# Reshaping a nanobody against ribosomal protein L30

The target is 50S ribosomal protein L30, a component of the large ribosomal subunit, from an unclassified Candidatus Riflebacteria bacterium. The binding site lies mostly on helices, with a neighbouring strand and loop.

Target sequence: MHCAKCAASKSWRDIVALLQARSSTAKEKTMTEKKVTIKLIKSMIGATQRQIKTLRALGLRRMQQEVEQVATPQILGMLDKVQRWVEIK

Starting nanobody (VHH): EVQLVESGGGLVQAGGSLRLSCAASGRTDDIGTMGWFRQAPGKERTFVARILVYIGITYYADSVKGRFTISRDNAKNTVYLQMNSLKPEDTAIYYCAARDIYNDSDDFDYWGQGTQVTVSS

Here is the predicted structure of the unmutated complex.
Amino acid sequence: MHCAKCAASKSWRDIVALLQARSSTAKEKTMTEKKVTIKLIKSMIGATQRQIKTLRALGLRRMQQEVEQVATPQILGMLDKVQRWVEIK
Amino acid sequence: EVQLVESGGGLVQAGGSLRLSCAASGRTDDIGTMGWFRQAPGKERTFVARILVYIGITYYADSVKGRFTISRDNAKNTVYLQMNSLKPEDTAIYYCAARDIYNDSDDFDYWGQGTQVTVSS
Repeated sequence: MHCAKCAASKSWRDIVALLQARSSTAKEKTMTEKKVTIKLIKSMIGATQRQIKTLRALGLRRMQQEVEQVATPQILGMLDKVQRWVEIK
Repeated sequence: EVQLVESGGGLVQAGGSLRLSCAASGRTDDIGTMGWFRQAPGKERTFVARILVYIGITYYADSVKGRFTISRDNAKNTVYLQMNSLKPEDTAIYYCAARDIYNDSDDFDYWGQGTQVTVSS
């Protein structure tokens, strides 16, 4: 394979593969593209019961505990409700 | 009690840009979410964008994604809405809103008076 073809890089096959990958993986890429590390930084004392359940559903049980979660719409919705108690690394 | 004051509205031509500001005052320590809504004449008020104050995550309505950017000043009392590539359908009264960190509903607790944005063709 000549270097000139490598430098040009945008062959017909590459373009088709990119379009098909984009089409077939758009949903998967949205679901798996971003991971976040969530750390419990504040005591659950004073939080509502719904907020406590949300923190536990994220996997947070102890002060300073860190968990890794994929930033799915569900995880982002949970973070919306409990943002005071967590830090995103 | 929290007071929200919008500014930066006005008349701009289509394709133009405008930046709205929302200054929060009062008991702002408990604000967890700030955001923008808009209401066109004769229509219901609709969500535009919001930012989570503590963790910085932003959310946008589909109609403004890629054109509008919500941001927050590090001084913590002012939220901005940068509006680019404006269209006539963006014409509305824009309202700043804030939600208390202990409010676990989707409703916002505090609202500004609104600032008019008019986009001419």

Numbering runs sequentially along each chain, not by an antibody scheme. One part of the site holds target Thr48, Arg50, Gln51 and Thr54. The other stretches from target Leu76 to Ile88, where hydrophobic residues flank the polar Asp80, Lys81, Gln83 and Arg84.

All structures and outcomes here come from a structural model, so they are plausible predictions that no measurement has checked. Each variant is built on the running best and compared with it. Mutations are always in the binder, within its loops CDR1, CDR2 and CDR3.

## Gly32Arg and Asp104Tyr

Gly32 in CDR1 makes a backbone hydrogen bond to target Gln83. Asp104 in CDR3 hydrogen-bonds to target Thr48 and Lys81 and rests against target Arg50. What do two larger side chains do?

Prediction: The modelled interaction gets much stronger, and this variant becomes the running best. In a shifted pose, Arg32 keeps the backbone bond and adds a salt bridge to target Asp80, while binder Arg50 loses its own. Tyr104 lies against target Arg50, Gln51 and Lys81, hydrogen-bonding to the backbone of the first two and to target Thr54. Charge pairing and aromatic packing may both contribute.

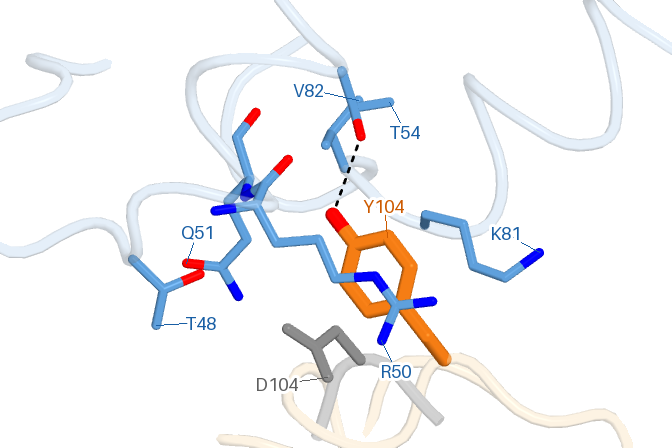
Asp104Tyr, with the old side chain gray, the new one orange, and target residues including Arg50, Gln51, Thr54 and Lys81 blue. In every panel, a dashed line is a polar contact in that particular model; the discussion ignores those that don't recur across predictions.

## Arg32Gly, Asp100Ser, Ile101Val and Tyr104Asp

Arg32 pairs with target Asp80, and Tyr104 covers target Arg50, Gln51 and Lys81. Ile101 touches target Gln51 and Arg84, while Asp100 has no lasting partner. How do two reversions and two new substitutions fare?

Prediction: They make the modelled interaction much weaker. Val101 keeps isoleucine's contacts and Ser100 stays unengaged, so the lost Arg32 salt bridge and aromatic ring are the likelier causes.

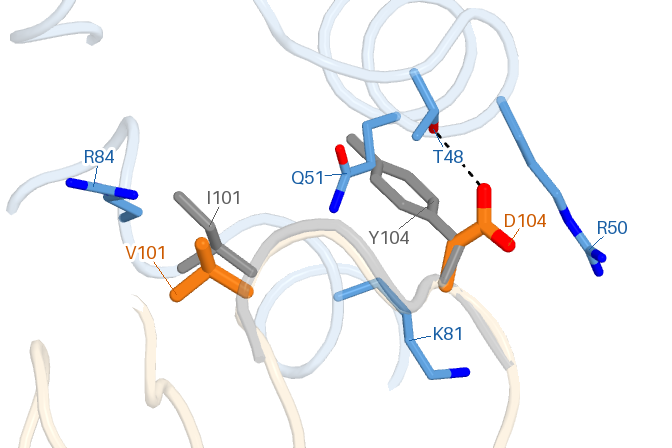
Tyr104Asp and Ile101Val near target Arg50, Gln51 and Arg84, with the old binder overlaid on the new pose.

## Ile55Leu and Tyr104Phe

Ile55 in CDR2 nestles against target Leu79, Gln83 and Ile88. Tyr104 hydrogen-bonds to target Arg50, Gln51 and Thr54. What follows from moving a branch and removing a hydroxyl?

Prediction: The modelled interaction gets stronger, and both mutations carry forward. Leu55 and Phe104 keep the same packing partners, and as the pose adjusts Arg32 also meets target Lys81. Tyrosine's hydrogen bonds vanish, suggesting that the ring matters more than its hydroxyl.

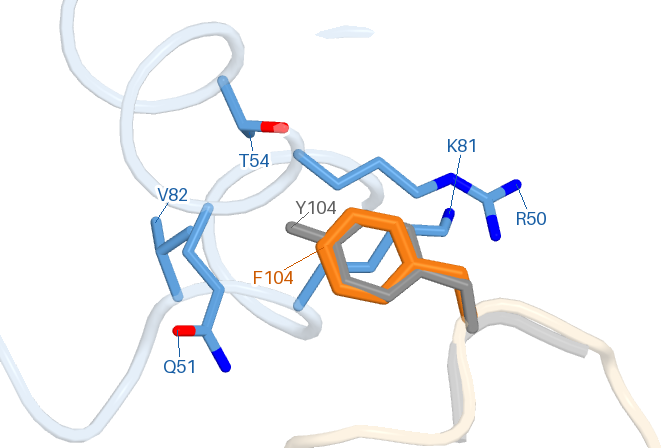
Tyr104Phe beside target Arg50, Gln51, Thr54 and Lys81.

## Thr33Ser, Leu52Tyr, Leu55Ile and Phe104Asp

Leu52 presses on target Asp80 and Gln83, which Thr33 only grazes. Leu55 meets target Leu79, Gln83 and Ile88, and Phe104 meets target Arg50, Gln51 and Lys81. What happens when all four change?

Prediction: A much weaker modelled interaction results, with no reliable pose. Aspartate might seem suited to two positive neighbours, but their long carbon chains may favor a ring. Tyr52 could also be too bulky.

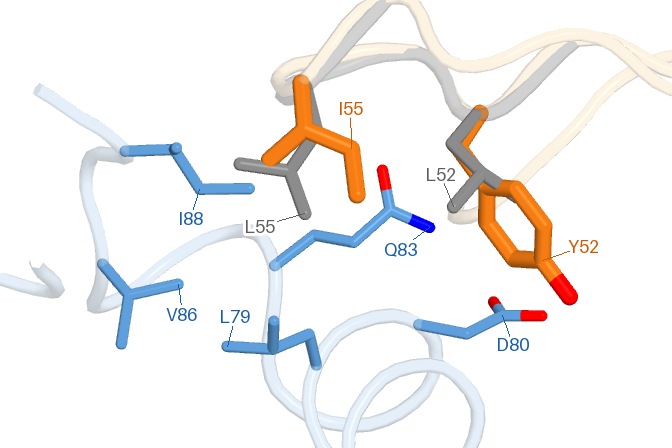
Leu55Ile and Leu52Tyr, overlaid on the earlier pose near target Leu79, Asp80, Gln83 and Ile88.

## Arg32Lys and Phe104Ile

Arg32 contacts target Asp80, Lys81 and Gln83, while Phe104 leans on target Arg50, Gln51 and Lys81. What if one stays positive and the other hydrophobic, but their shapes change?

Prediction: The modelled interaction becomes far weaker, and the binder's placement is uncertain. Lysine lacks arginine's broad hydrogen-bonding tip, and isoleucine lacks a flat face; either difference could matter.

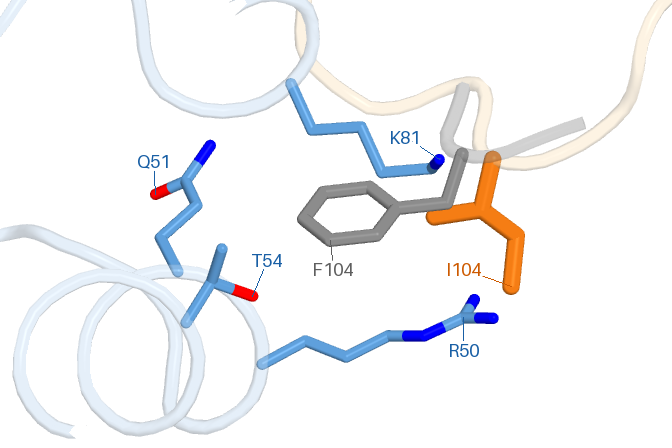
Phe104Ile on the earlier pose, with target Arg50, Gln51 and Lys81.

## Asp30Thr, Leu52Ala, Tyr54Arg and Leu55Phe

Asp30 forms a salt bridge with target Arg84, which Tyr54 also touches. Leu52, Tyr54 and Leu55 gather around target Gln83. How does the interface respond to new charges and sizes here?

Prediction: No dependable pose emerges, and the modelled interaction gets much weaker. Removing an acid and adding a positive charge near target Arg84 is plausibly unfavorable, and Ala52 offers little packing surface.

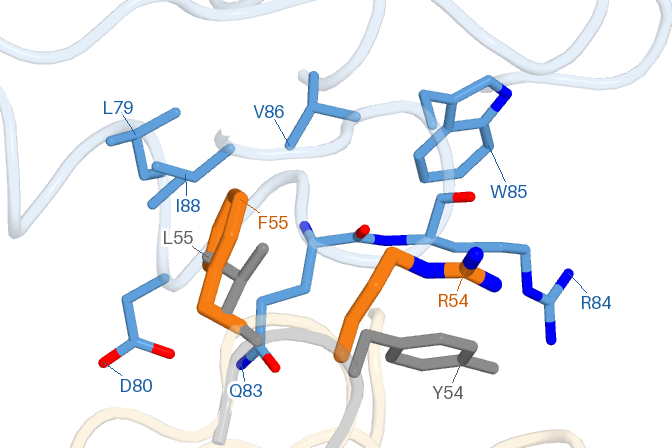
Leu55Phe and Tyr54Arg on the earlier pose, near target Leu79, Gln83, Arg84 and Ile88.

## Tyr59Trp and Phe104Ile

Tyr59 in CDR2 just brushes target Leu76, whereas Phe104 sits against target Arg50, Gln51 and Lys81. What comes of enlarging one ring and removing the other?

Prediction: The modelled interaction is much weaker, with no trustworthy contacts to inspect. Ile104 is shared with an earlier weakened variant and is therefore the suspect, though Trp59 may contribute.

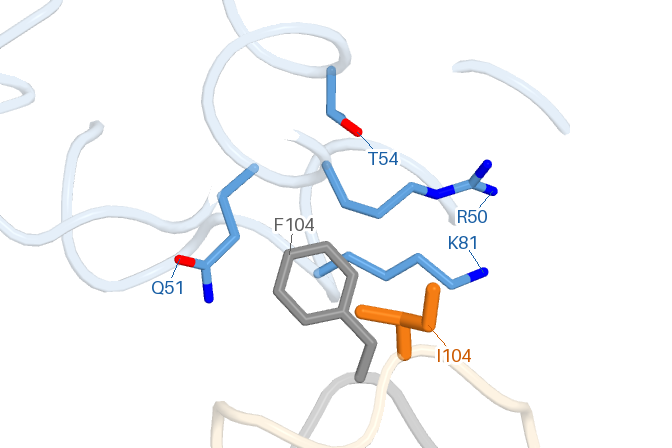
Phe104Ile among target Arg50, Gln51, Thr54 and Lys81.

## Asp29Tyr and Leu52Gln

The backbone of Asp29 hydrogen-bonds to target Arg84, and Leu52 lies over target Asp80 and Gln83. What do a ring and an amide do in their places?

Prediction: Together they leave the modelled interaction far weaker and the pose unresolved, even with Arg32 and Phe104 intact. Losing negative charge near target Arg84, or nonpolar packing at binder position 52, may be responsible.

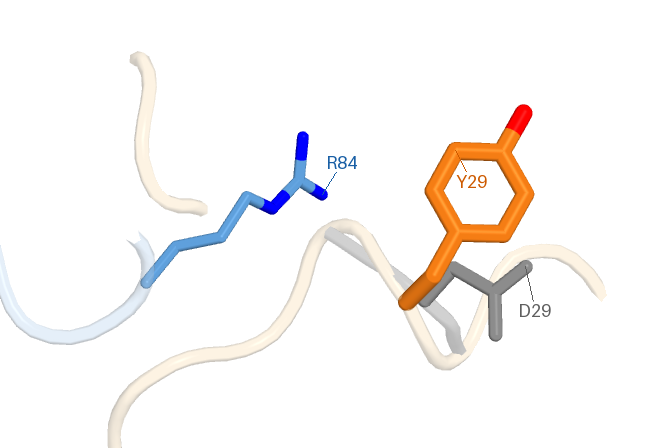
Asp29Tyr on the earlier pose, beside target Arg84.

## Asp30Asn, Arg32Lys, Leu55Gly and Phe104Pro

Asp30 and Arg32 pair with target Arg84 and Asp80, respectively. Leu55 sits by target Leu79 and Ile88, and Phe104 by target Arg50 and Lys81. Which way does this combination go?

Prediction: It gives a much weaker modelled interaction and no convincing placement. Both salt bridges and two packing patches are altered at once, so the cost may be shared.

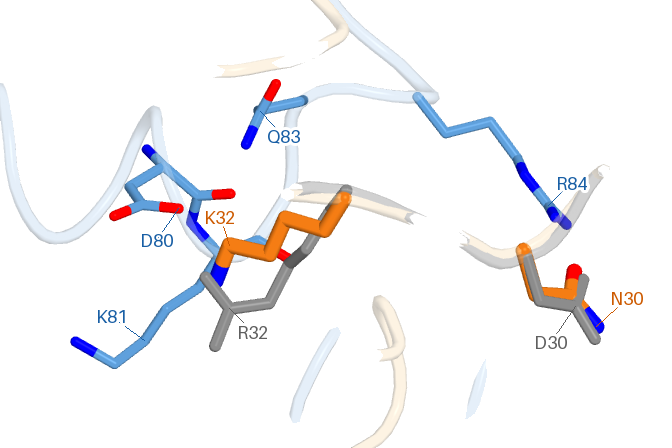
Arg32Lys and Asp30Asn on the earlier pose, with target Asp80, Lys81, Gln83 and Arg84.

## Asp29Ser, Asp30Arg, Arg32Pro and Phe104Leu

Both aspartates contact target Arg84, Arg32 pairs with target Asp80, and Phe104 covers target Arg50, Gln51 and Lys81. What does rewriting CDR1 do alongside Leu104?

Prediction: The modelled interaction turns far weaker, and its geometry is unclear. Arg30 could repel target Arg84, while Pro32 cannot form a salt bridge and may distort the loop.

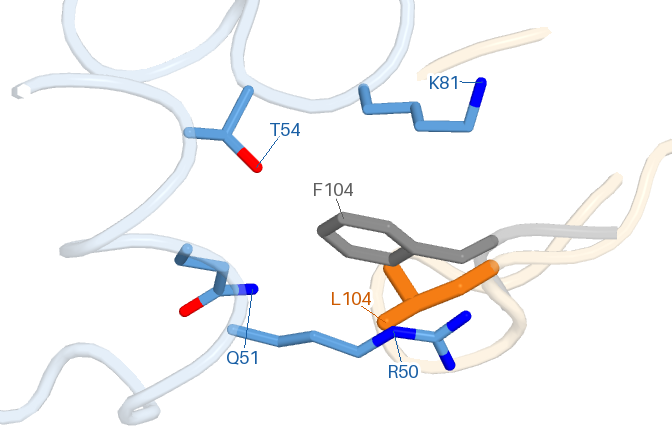
Phe104Leu on the earlier pose, near target Arg50, Gln51 and Lys81.

## Asp29Glu, Arg32Phe, Tyr102Phe and Phe104Trp

Asp29 reaches target Arg84, Arg32 reaches target Asp80, and Tyr102 rests on target Thr48. Phe104 adjoins target Arg50, Gln51 and Lys81. How do a longer acid and three different rings compare?

Prediction: Here the modelled interaction gets much weaker, without a settled pose. Phe32 cannot pair with an acid, and tryptophan may be oversized, but the effects cannot be separated.

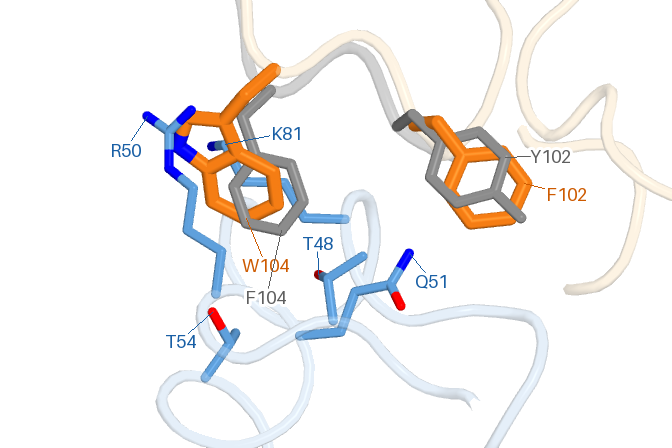
Phe104Trp and Tyr102Phe on the earlier pose, with target Thr48, Arg50, Gln51 and Lys81.

## Arg32Lys, Thr33Tyr, Tyr102Val and Phe104Met

Arg32 bridges to target Asp80, which Thr33 skims. Tyr102 touches target Thr48, and Phe104 touches target Arg50, Gln51 and Lys81. What if CDR1 gains a ring and CDR3 gives up two?

Prediction: The binder cannot be placed reliably, and the modelled interaction is far weaker. Replacing Arg32 and Phe104 probably contributes, as suspected in earlier variants.

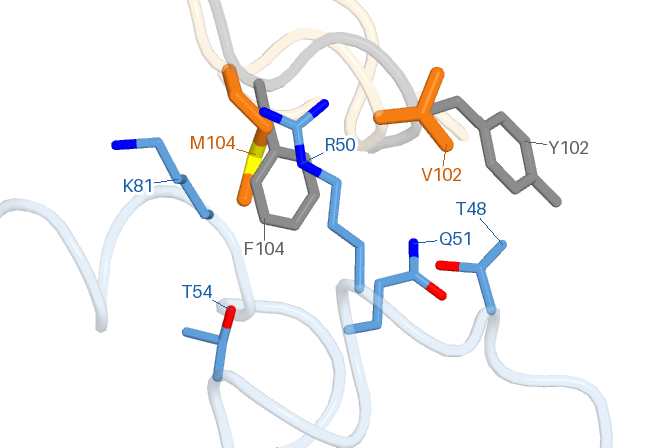
Phe104Met and Tyr102Val on the earlier pose, beside target Thr48, Arg50, Gln51 and Lys81.

## Thr33Asn, Leu52Met, Val53Leu and Ile101Val

Leu52 rests on target Asp80 and Gln83, with Thr33 at their fringe. Val53 and Ile101 make backbone hydrogen bonds to target Gln83 and Gln51, respectively, and Ile101 also touches target Arg84. What do these substitutions do?

Prediction: The modelled interaction gets stronger, making this the running best. Met52, Leu53 and Val101 preserve the old contacts. Target Asp80 gains a hydrogen bond from Asn33, another to its backbone from Arg32, and a salt bridge with binder Arg50. This richer network may explain the gain, though no single mutation can be credited.

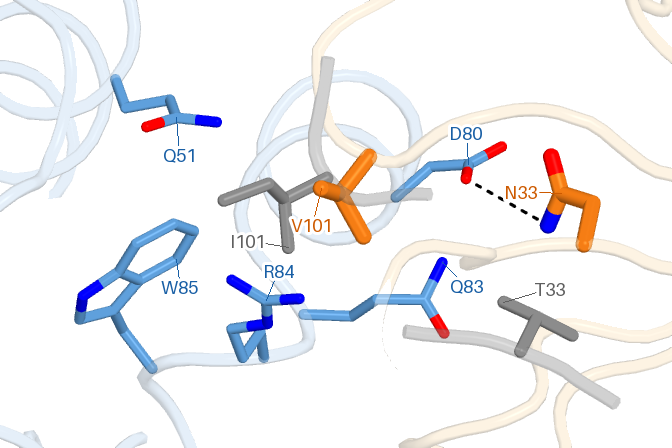
Ile101Val and Thr33Asn with target Gln51, Asp80, Gln83 and Arg84.

## Arg32Phe and Asn33Ser

Arg32 and Asn33 both hydrogen-bond to target Asp80, and Arg32 also pairs with its charge. How do a ring and a small hydroxyl side chain fare?

Prediction: The modelled interaction gets much weaker. In a shifted pose, Phe32 lies along target Lys81 through Trp85, and Ser33 bonds to target Asp80 and Gln83, but Val101 loses its contacts. The added packing apparently cannot replace Arg32, even though binder Arg99 now pairs with target Asp80.

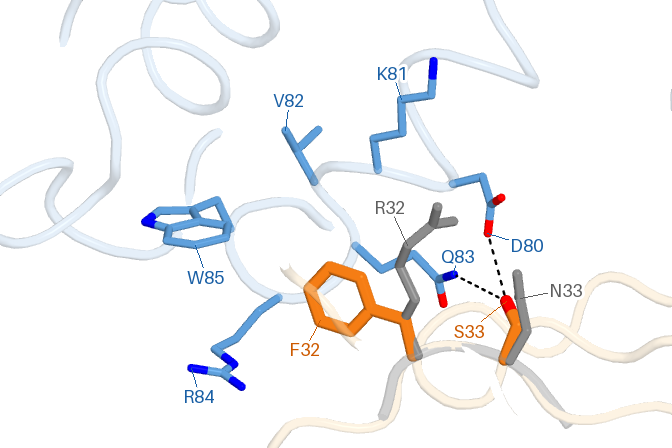
Arg32Phe and Asn33Ser along target Asp80 through Trp85, with the old binder overlaid on the new pose.

## Met52Ser and Leu55Gly

Met52 covers target Asp80 and Gln83, while Leu55 fits against target Leu79, Gln83, Val86 and Ile88. What is the effect of shrinking both?

Prediction: A far weaker modelled interaction follows, with no well-defined pose. The likely reason is that serine and glycine leave this partly hydrophobic surface uncovered.

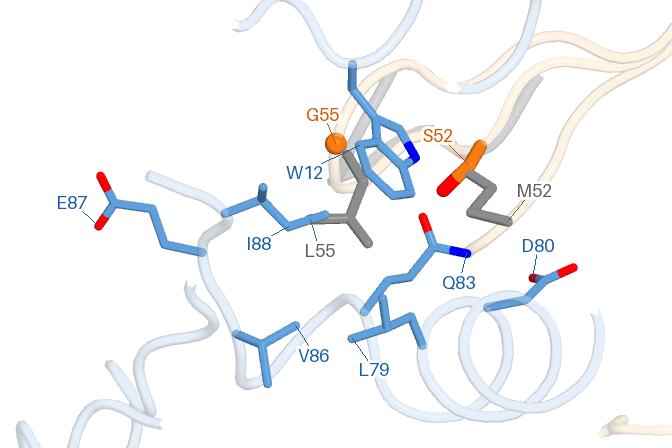
Leu55Gly and Met52Ser on the earlier pose, near target Leu79, Asp80, Gln83, Val86 and Ile88.

## Arg32Phe and Gly56Leu

Arg32 engages target Asp80, Lys81 and Gln83, and Gly56 has no consistent contact. What happens when both become hydrophobic while Asn33 stays?

Prediction: Again the modelled interaction becomes much weaker. The pose moves, Phe32 spreads along target Lys81 through Trp85, and Leu56 finds no steady partner. Tyr54 loses its hydrogen bond to target Arg84, and Val101 its packing there. The resemblance to the Phe32 and Ser33 variant points to losing Arg32 as the common cause.

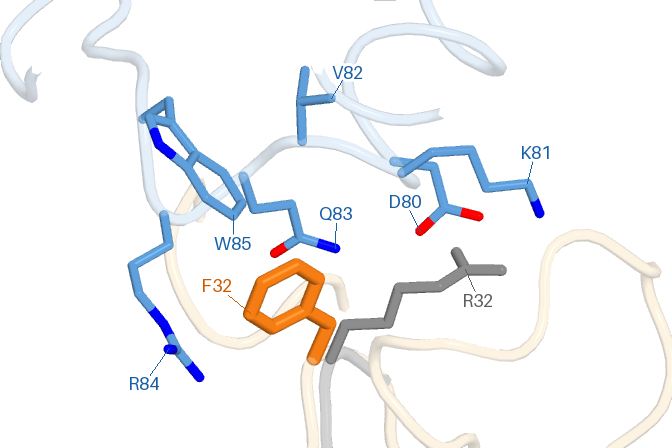
Arg32Phe beside target Asp80 through Trp85, with the old binder overlaid on the new pose.

## Asp29Arg, Tyr54Thr, Leu55Trp and Phe104Tyr

Asp29 and Tyr54 hydrogen-bond to target Arg84. Leu55 meets target Leu79, Gln83, Val86 and Ile88, and Phe104 meets target Arg50, Gln51 and Lys81. How does this set compare?

Prediction: It makes the modelled interaction much weaker. Arg29 brings positive charge close to target Arg84, which binder Thr54 does not reach. Trp55 keeps leucine's partners and Tyr104 bonds to target Thr54, but the pose shifts and Arg32 loses its bonds to target Asp80. Since Tyr104 is accommodated in an earlier variant, repulsion and the CDR2 changes seem likelier causes.

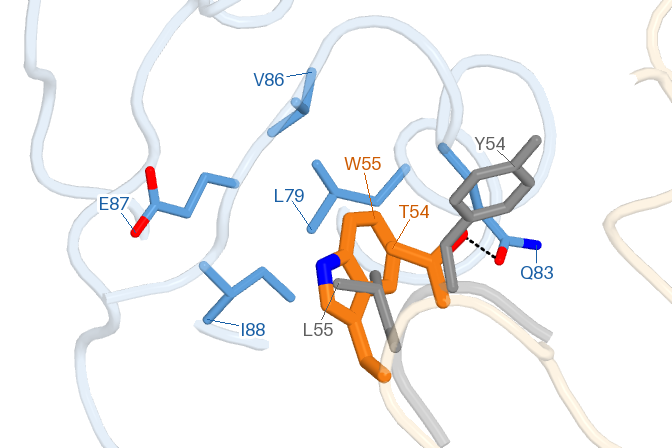
Leu55Trp and Tyr54Thr near target Leu79, Gln83, Val86 and Ile88, with the old binder overlaid on the new pose.

## What the predictions favor

The overall best carries Gly32Arg, Thr33Asn, Leu52Met, Val53Leu, Ile55Leu, Ile101Val and Asp104Phe. Its modelled interaction is much stronger than the starting design's, and its interface is confidently predicted.

Final sequence: EVQLVESGGGLVQAGGSLRLSCAASGRTDDIRNMGWFRQAPGKERTFVARIMLYLGITYYADSVKGRFTISRDNAKNTVYLQMNSLKPEDTAIYYCAARDVYNFSDDFDYWGQGTQVTVSS

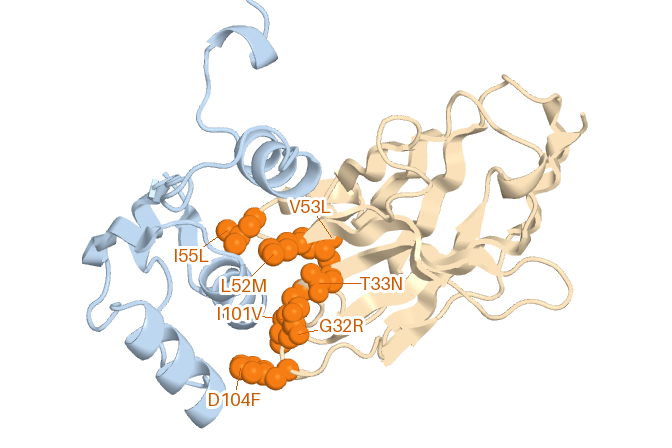
The whole final complex, with the target pale blue, the binder pale orange, and side chains that differ from the start as orange spheres.

Every variant combines mutations, so preferences at single positions are inferences. In CDR1, the predictions favor complementary charge and hydrogen bonding: Arg32 and Asn33, helped by binder Arg50 from CDR2, around target Asp80, and Asp29 and Asp30 near target Arg84.

In CDR2, they favor medium-sized nonpolar side chains: methionine or leucine at 52, and Leu55 against target Leu79, Val86 and Ile88. The backbones of binder residues 32, 53 and 54 hydrogen-bond to target Gln83, while Tyr54 also engages target Arg84. In CDR3, they favor Phe104, with tyrosine a plausible alternative, against target Arg50, Gln51 and Lys81, supported by binder Val101 and Tyr102.

The predictions argue against replacing Arg32, even with lysine, and against putting positive charge at binder positions 29, 30 or 54, near target Arg84. They also disfavor tiny, polar or aromatic residues at 52, glycine or aromatics at 55, and nonaromatic residues or tryptophan at 104.